The target is a putative phosphoribosyltransferase from Actinomycetota.

Target sequence: MNVRAVVSRGGRPDLAGDSLGSVVAPTLLIVGGRDQVVLELNQRAQAVIPGKCQLTVVPGATHLFEEPGTLEQVAKLACDWFIDHLCGPGPSG

Starting nanobody, numbered sequentially along the chain: QVQLVESGGGSVQAGGSLRLSCAASGNTSGLLVMGWFRQAPGKEREGVAALAVFTGSTYYADSVKGRFTVSLDNAKNTVYLQMNSLKPEDTALYYCAASSTTTNDLKEWFKDAQYWGQGTQVTVSA

Structure prediction before any mutation:
Amino acid sequence: MNVRAVVSRGGRPDLAGDSLGSVVAPTLLIVGGRDQVVLELNQRAQAVIPGKCQLTVVPGATHLFEEPGTLEQVAKLACDWFIDHLCGPGPSG
Amino acid sequence: QVQLVESGGGSVQAGGSLRLSCAASGNTSGLLVMGWFRQAPGKEREGVAALAVFTGSTYYADSVKGRFTVSLDNAKNTVYLQMNSLKPEDTALYYCAASSTTTNDLKEWFKDAQYWGQGTQVTVSA
Repeated sequence: MNVRAVVSRGGRPDLAGDSLGSVVAPTLLIVGGRDQVVLELNQRAQAVIPGKCQLTVVPGATHLFEEPGTLEQVAKLACDWFIDHLCGPGPSG
Repeated sequence: QVQLVESGGGSVQAGGSLRLSCAASGNTSGLLVMGWFRQAPGKEREGVAALAVFTGSTYYADSVKGRFTVSLDNAKNTVYLQMNSLKPEDTALYYCAASSTTTNDLKEWFKDAQYWGQGTQVTVSA
């Protein structure tokens, strides 16, 4: 299976431990701006991912993204990410 | 909304030092990277230094590596650029920048700069 793009919303990629060193697919990490502990954990995980990794903050969101408009922002970020990276080198299936 | 205000620019003879400051205010809790650009007359704006807020990782352009140091005071939301061994080639308008998005390669962060200060002039005479 060839994973061509990954999106994480409010995730804990740091929990993947050593497996982070194997993540070569373009990865988008989305974290809420009010979720400071998770922001730090995601920036630390971002630093050890060998593939392209972007970290983007959704203002006003907590880790559950229950605030009005925050999931719509996540959906747009995820959609744009997949469009940008599923049209990359080589055909998508 | 994030506002960035630079200070500390001025004139200095070659070999001298200056420290630039950039105070961030407003909605700063989501800032991931803060850094510095510069633009000399007739040249393209270039990235100088960047600092990841939560990891402390830094990047420096080759032209300033070993001479410039970026640092952050989290309590004051202020990023600094310590510039030592200044050369006439360092003469430029220096801009503070920040963002709430970043790539894991800080060299590439300069494309993601989102908030900008008005700039502070640094002039280095021979």

All structures and outcomes here are model predictions, and none has been tested in the lab.

## Mutant 1

Q: Suppose we introduce L32F+F54Y+T55V+T103V. Is binding predicted to drop?

A: Yes, sharply. In the starting design, the binder's L32 (CDR1) rests against target L55 and V57, while its F54 and T55 (CDR2) lie against the helix carrying target Q43. The mutant has no reliable docked structure, so any explanation, such as crowding by the larger F32, is a guess.

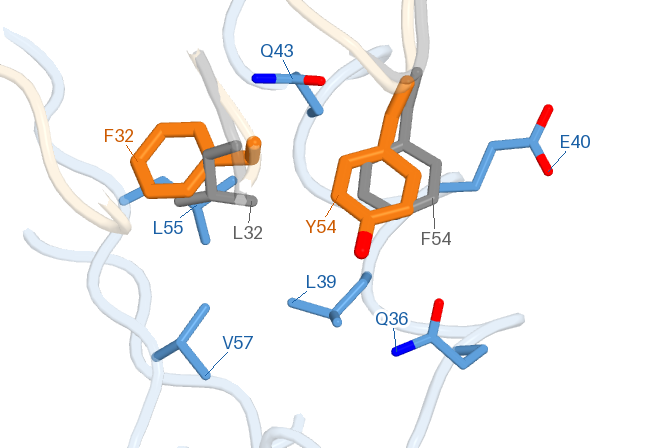
F54Y and L32F laid onto the earlier pose near target L39, Q43, L55 and V57, with old side chains gray, new ones orange and target residues blue. The close-ups each come from a single predicted structure, whose polar contacts are dashed; a bond that most other predictions lack is treated as absent in the text.

## Mutant 2

Q: Any binding benefit from L32V+S100G+T103D+N104E?

A: None. It's a predicted liability, with no dependable pose. In the starting CDR3, S100 pairs backbone to backbone with target V57, and N104 hydrogen-bonds to the backbone of target I49, G51 and C53. Glycine may loosen that pairing, and the longer, charged glutamate may fit poorly in asparagine's place.

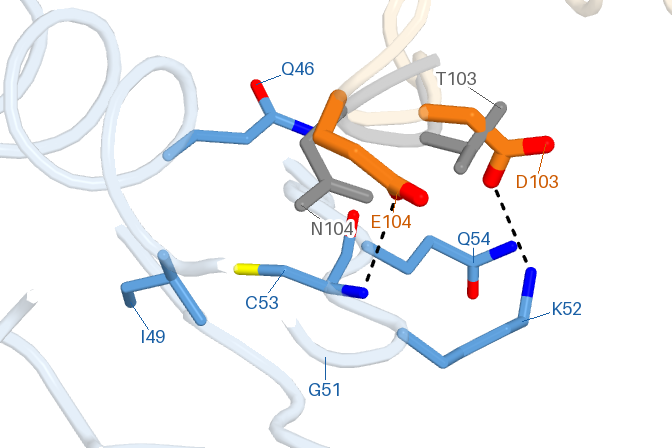
N104E and T103D beside target I49, G51, K52 and C53.

## Mutant 3

Q: With V33A+S100R+D112N, does the binder become less sticky?

A: No, it's predicted to be about equally sticky. The binder's R100 keeps the backbone bond to target V57 and leans on target P59, while its T101 loses hydrogen bonds to target Q54 and L55. Gains and losses may cancel, and the starting sequence remains the working design.

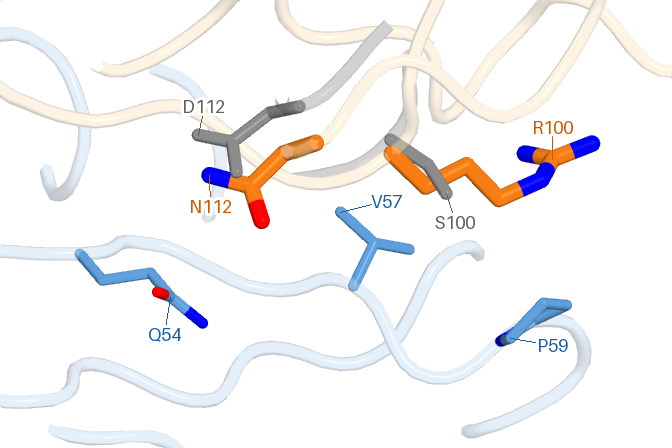
S100R and D112N with target Q54, V57 and P59.

## Mutant 4

Q: Assume F54Y+T101S+T103V+N104M. Is binding expected to fall?

A: Yes, a long way, and no convincing complex emerges. Methionine cannot reproduce the side-chain hydrogen bonds of the binder's N104, and serine lacks the methyl group of T101, which packed against target T56. Either loss could contribute.

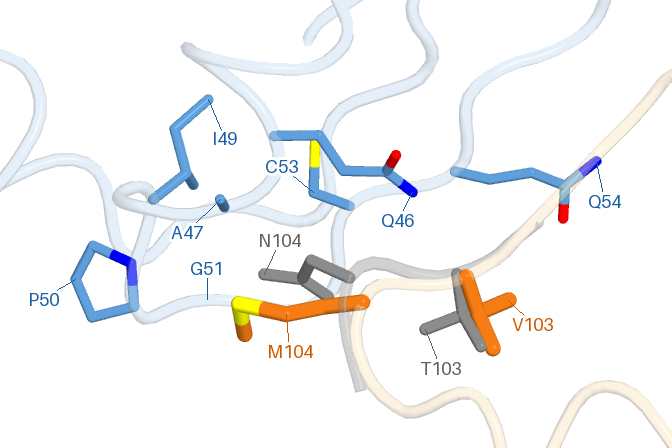
N104M and T103V near target Q46, I49, G51 and C53.

## Mutant 5

Q: Does binding gain anything from L32K+T55S+S100Q+N104R?

A: No, the predicted cost is large, and the pose is uncertain. Lysine puts a charge where the binder's L32 met greasy target L55 and V57. Arginine may also be too long for N104's spot against the target backbone.

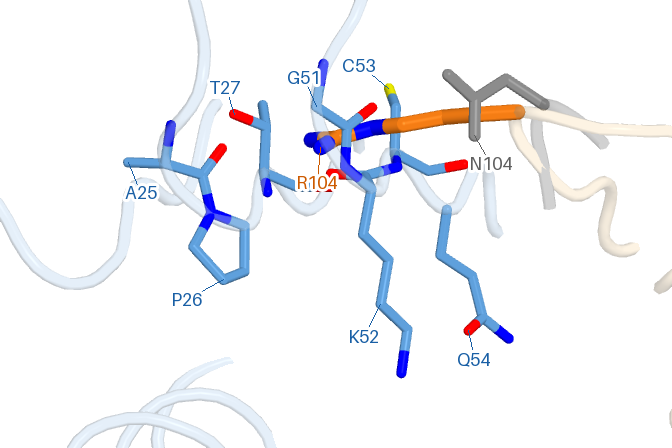
N104R laid onto the earlier pose near target G51, K52 and C53.

## Mutant 6

Q: Is the S100Y+T102V+T103D variant less sticky?

A: No, it's predicted to be stickier, and it becomes the working design. The binder's Y100 keeps the backbone pairing and packs against both target V57 and P59, a good surface for a ring. Binder V102 preserves its backbone bonds to target Q46 and L55. Where T103 only grazed the target, D103 forms a salt bridge with target K52. Together these apparently outweigh some hydrogen bonds lost by binder T101.

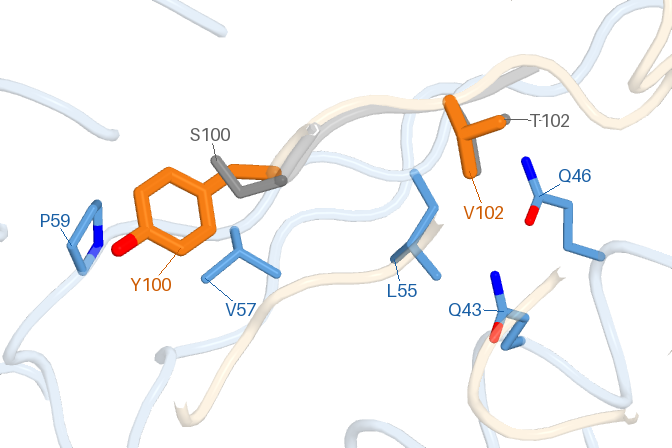
T102V and S100Y with target Q46, L55, V57 and P59.

## Mutant 7

Q: Say we add A52V+Y100F+N104L. Is binding predicted to weaken?

A: Yes, greatly. The binder's F100 makes the same contacts as tyrosine, so suspicion falls on L104, which touches target Q46 and A47 but loses all of asparagine's hydrogen bonds. Binder L32 and F54 also lose their backbone bonds to target Q43.

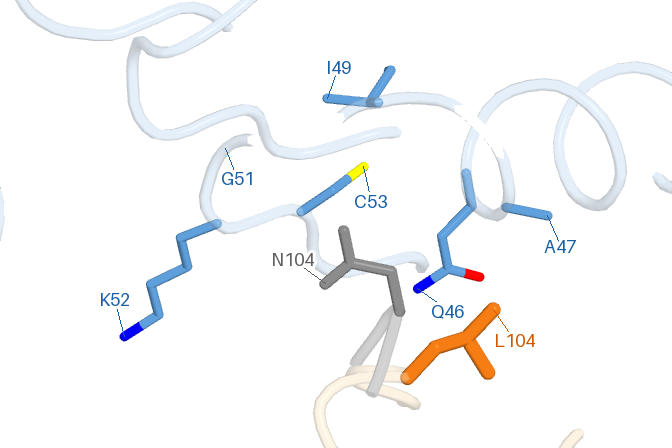
N104L among target Q46, A47, I49, G51 and C53.

## Mutant 8

Q: Any benefit from F54Y+W109F+A113V+Q114K?

A: Yes, a predicted benefit, making this the working design. The binder's Y54 actually touches less of the helix, keeping only target Q43, and the other mutated residues make no lasting target contact. However, binder D103 gains a hydrogen bond to target Q54, and binder E108 a salt bridge to target K52. CDR3 may have settled differently, though no single mutation can take the credit.

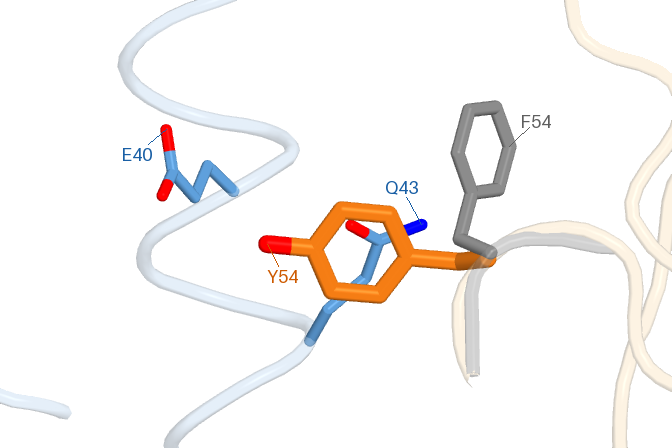
F54Y near target E40 and Q43, with the old binder laid onto the new pose.

## Mutant 9

Q: With Y54W+Y100F+T101S+N104D, does the binder lose stickiness?

A: Yes, it's predicted to be far less sticky. Binder positions 54, 100 and 101 keep their contacts, but D104 retains only the backbone pairing with target C53. Aspartate has asparagine's shape without its hydrogen-donating amide, which probably explains the lost bonds to the target's I49, G51 and C53 backbone.

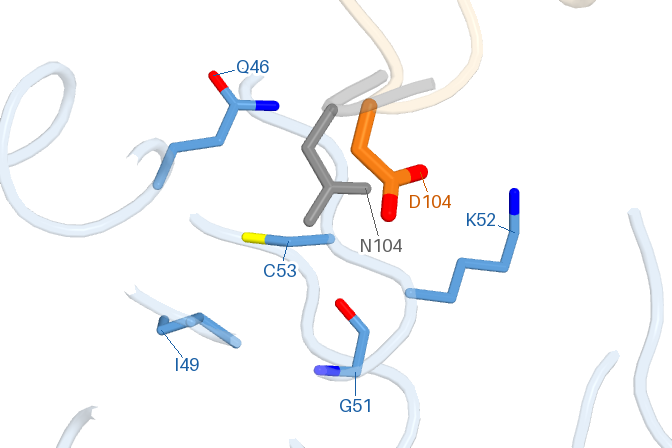
N104D beside target I49, G51 and C53.

## Mutant 10

Q: Assume Y54S+V102I+N104F. Is binding predicted to drop?

A: Yes, steeply, and the binder finds no trustworthy pose. A plausible cause is F104, a bulky ring with no way to make asparagine's side-chain bonds to the target loop, though the other mutations may contribute.

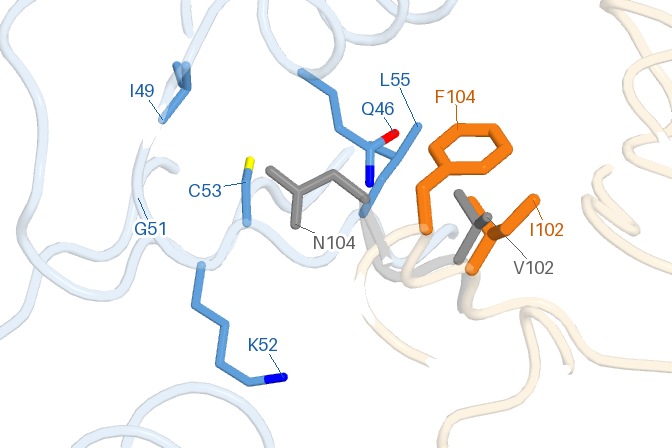
N104F and V102I near target Q46, I49, G51, C53 and L55.

## Mutant 11

Q: Is there a binding benefit from Y54F+Y100F+D103Y+E108Q?

A: None. It's a predicted liability. The binder's F54 covers more of the target helix and F100 holds its contacts, but removing the acids at 103 and 108 removes both salt bridges to target K52. That may be part of the cost.

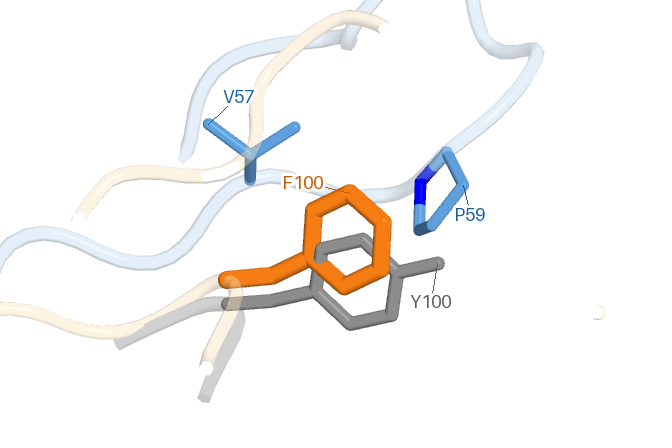
Y100F against target V57 and P59.

## Mutant 12

Q: Does S29R+L32I+V102D make the binder less sticky?

A: Yes, much less in the prediction, with no well-defined complex. The binder's V102 bonded through its backbone to target Q46 and L55. Aspartate is poorly suited to strand pairing and brings a charge near that leucine. The branching of binder I32 could also disturb packing on target L55 and V57.

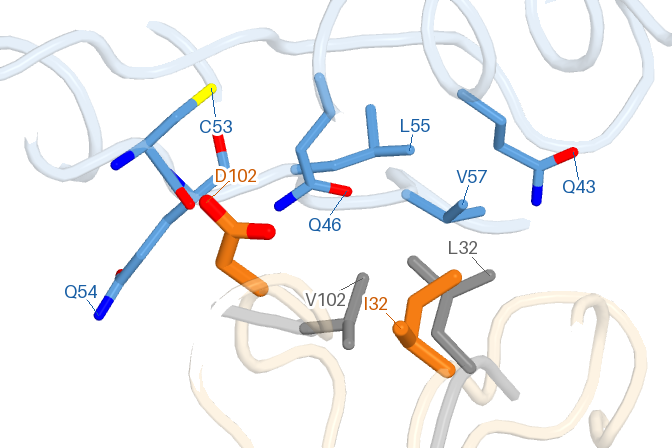
V102D and L32I laid onto the earlier pose near target Q46, L55 and V57.

## Mutant 13

Q: Suppose we make G30L+Y54R+D103V+N104Q. Is binding expected to fall?

A: Yes, heavily, even though binder L30 gains packing on target G33, V57 and P59. The binder's Q104 still bonds to the target loop but loses its backbone pairing with C53, perhaps because the longer side chain displaces the main chain. The salt bridges to target K52 also vanish.

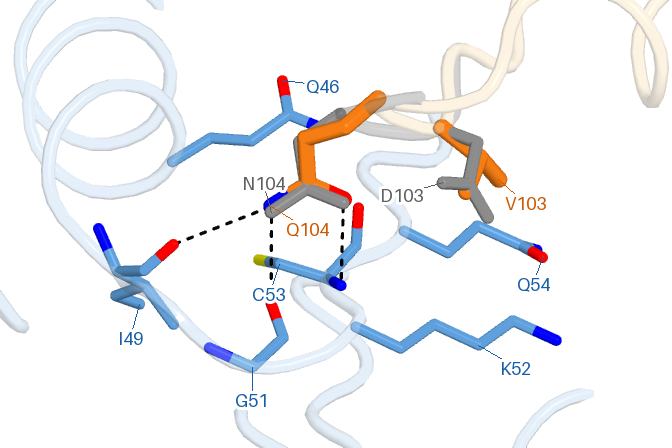
N104Q and D103V with target I49, G51, K52, C53 and Q54.

## Mutant 14

Q: Any binding benefit from G30I+Y100R+D103S+K107R?

A: No predicted benefit or harm, so the working design stands. The binder's I30 packs on target V57 and P59, and R100 adds a hydrogen bond to the V57 backbone. These gains may offset the shrinking of binder residue 103 to serine and the loss of the salt bridges to target K52.

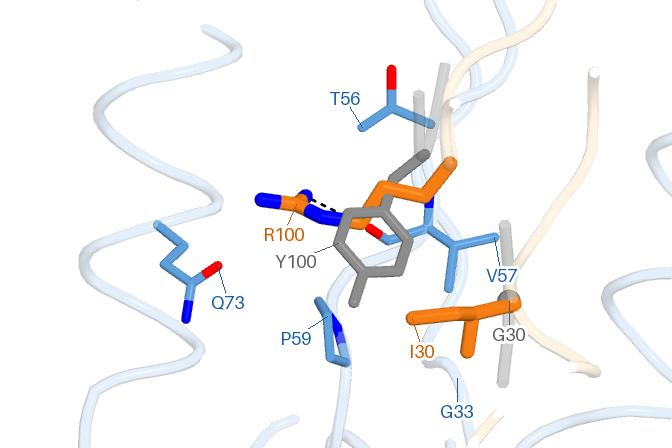
Y100R and G30I near target G33, V57 and P59.

## Mutant 15

Q: Is the G30N+Y54S+V102A variant less sticky?

A: No, predicted stickiness is about equal, and nothing carries forward. The binder's N30 bonds to the backbone of target G33, while S54 only brushes target Q43. Binder A102 keeps valine's backbone bonds, suggesting that this position works mainly through its main chain.

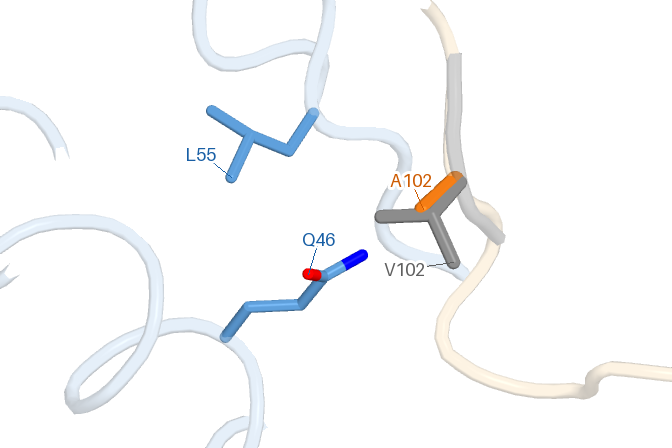
V102A with target Q46 and L55.

## Mutant 16

Q: Assume T28I+G30I+V33A+D112N. Is binding predicted to drop?

A: No, it's predicted to rise, and this becomes the working design. Where the binder's G30 scarcely reached target V57, I30 packs against target G33, V57 and P59. Binder L32 picks up target L39, and binder T101 packs on target T56. The other mutated residues make little or no contact. Nonpolar packing is a likely source of the gain, which comes despite binder E108 losing its salt bridge.

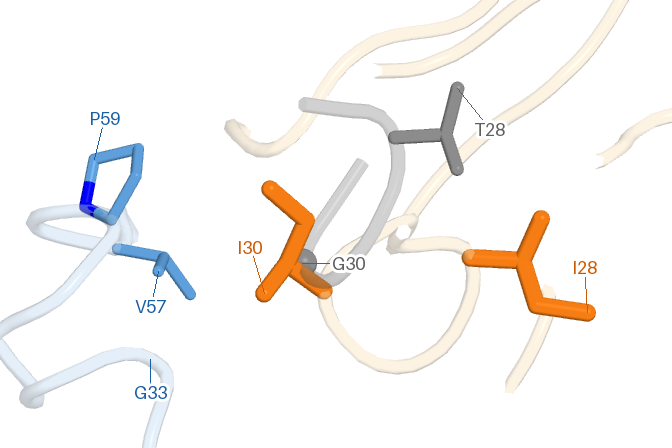
G30I and T28I with target G33, V57 and P59.

## Mutant 17

Q: Does binding benefit from Y100L+T101F+V102E+N104R?

A: No, it's a major predicted liability, without a credible pose. These mutations rewrite the CDR3 stretch that pairs with the target strand. The binder's T101 loses the hydroxyl available to bond with target T56, position 102 gains a charge, and N104's compact amide is gone.

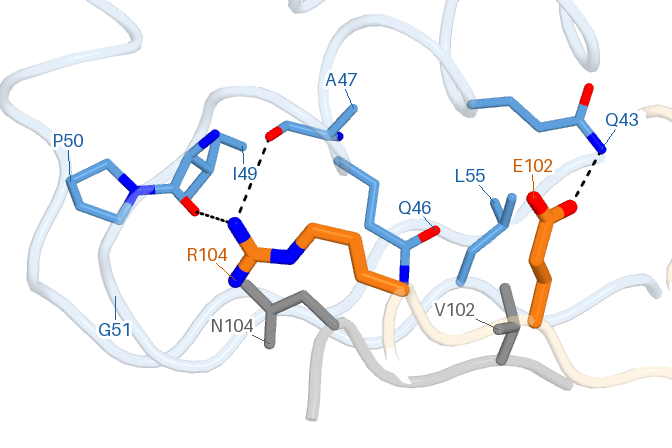
N104R and V102E near target Q46, I49, G51 and L55.

## What this target wants

The best design is mutant 16, which also carries the mutations of mutants 6 and 8. Its modelled interface is confident, and it is predicted to bind far better than the start.

Final sequence: QVQLVESGGGSVQAGGSLRLSCAASGNISILLAMGWFRQAPGKEREGVAALAVYTGSTYYADSVKGRFTVSLDNAKNTVYLQMNSLKPEDTALYYCAASYTVDNDLKEFFKNVKYWGQGTQVTVSA

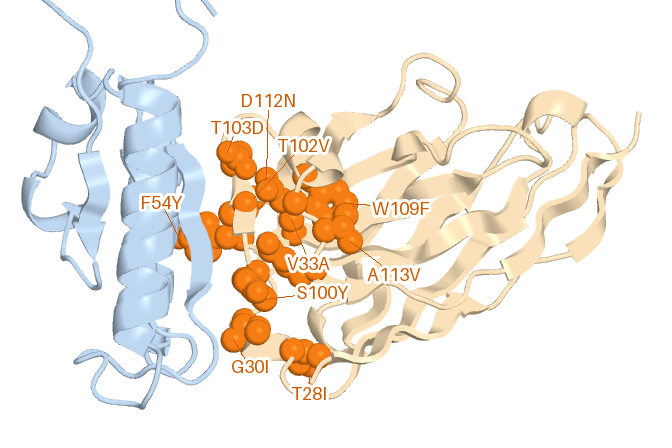
The final complex, with the target pale blue, the binder pale orange and side chains that differ from the start as orange spheres.

The predictions favor a CDR3 whose residues 100, 102 and 104 pair backbone to backbone with target V57, L55 and C53. At binder position 104 they favor asparagine, whose short amide bonds to the backbone of target I49, G51 and C53. Every mutant replacing it fares worse, although each carries other mutations too.

Binder position 102 suits a small, uncharged residue, and threonine at 101 both packs and hydrogen-bonds on target T56. Aspartate at binder 103 bonds to target Q54. Salt bridges to target K52 look optional, since the final design has none.

Around this core, the predictions favor nonpolar packing: binder I30 and Y100 on target V57 and P59, and binder L32 on target L39, L55 and V57. Binder position 54 looks more forgiving, with tyrosine ending up against target Q43 and R44. The changes to avoid are replacing the binder's N104 or L32 and putting an acid at 102.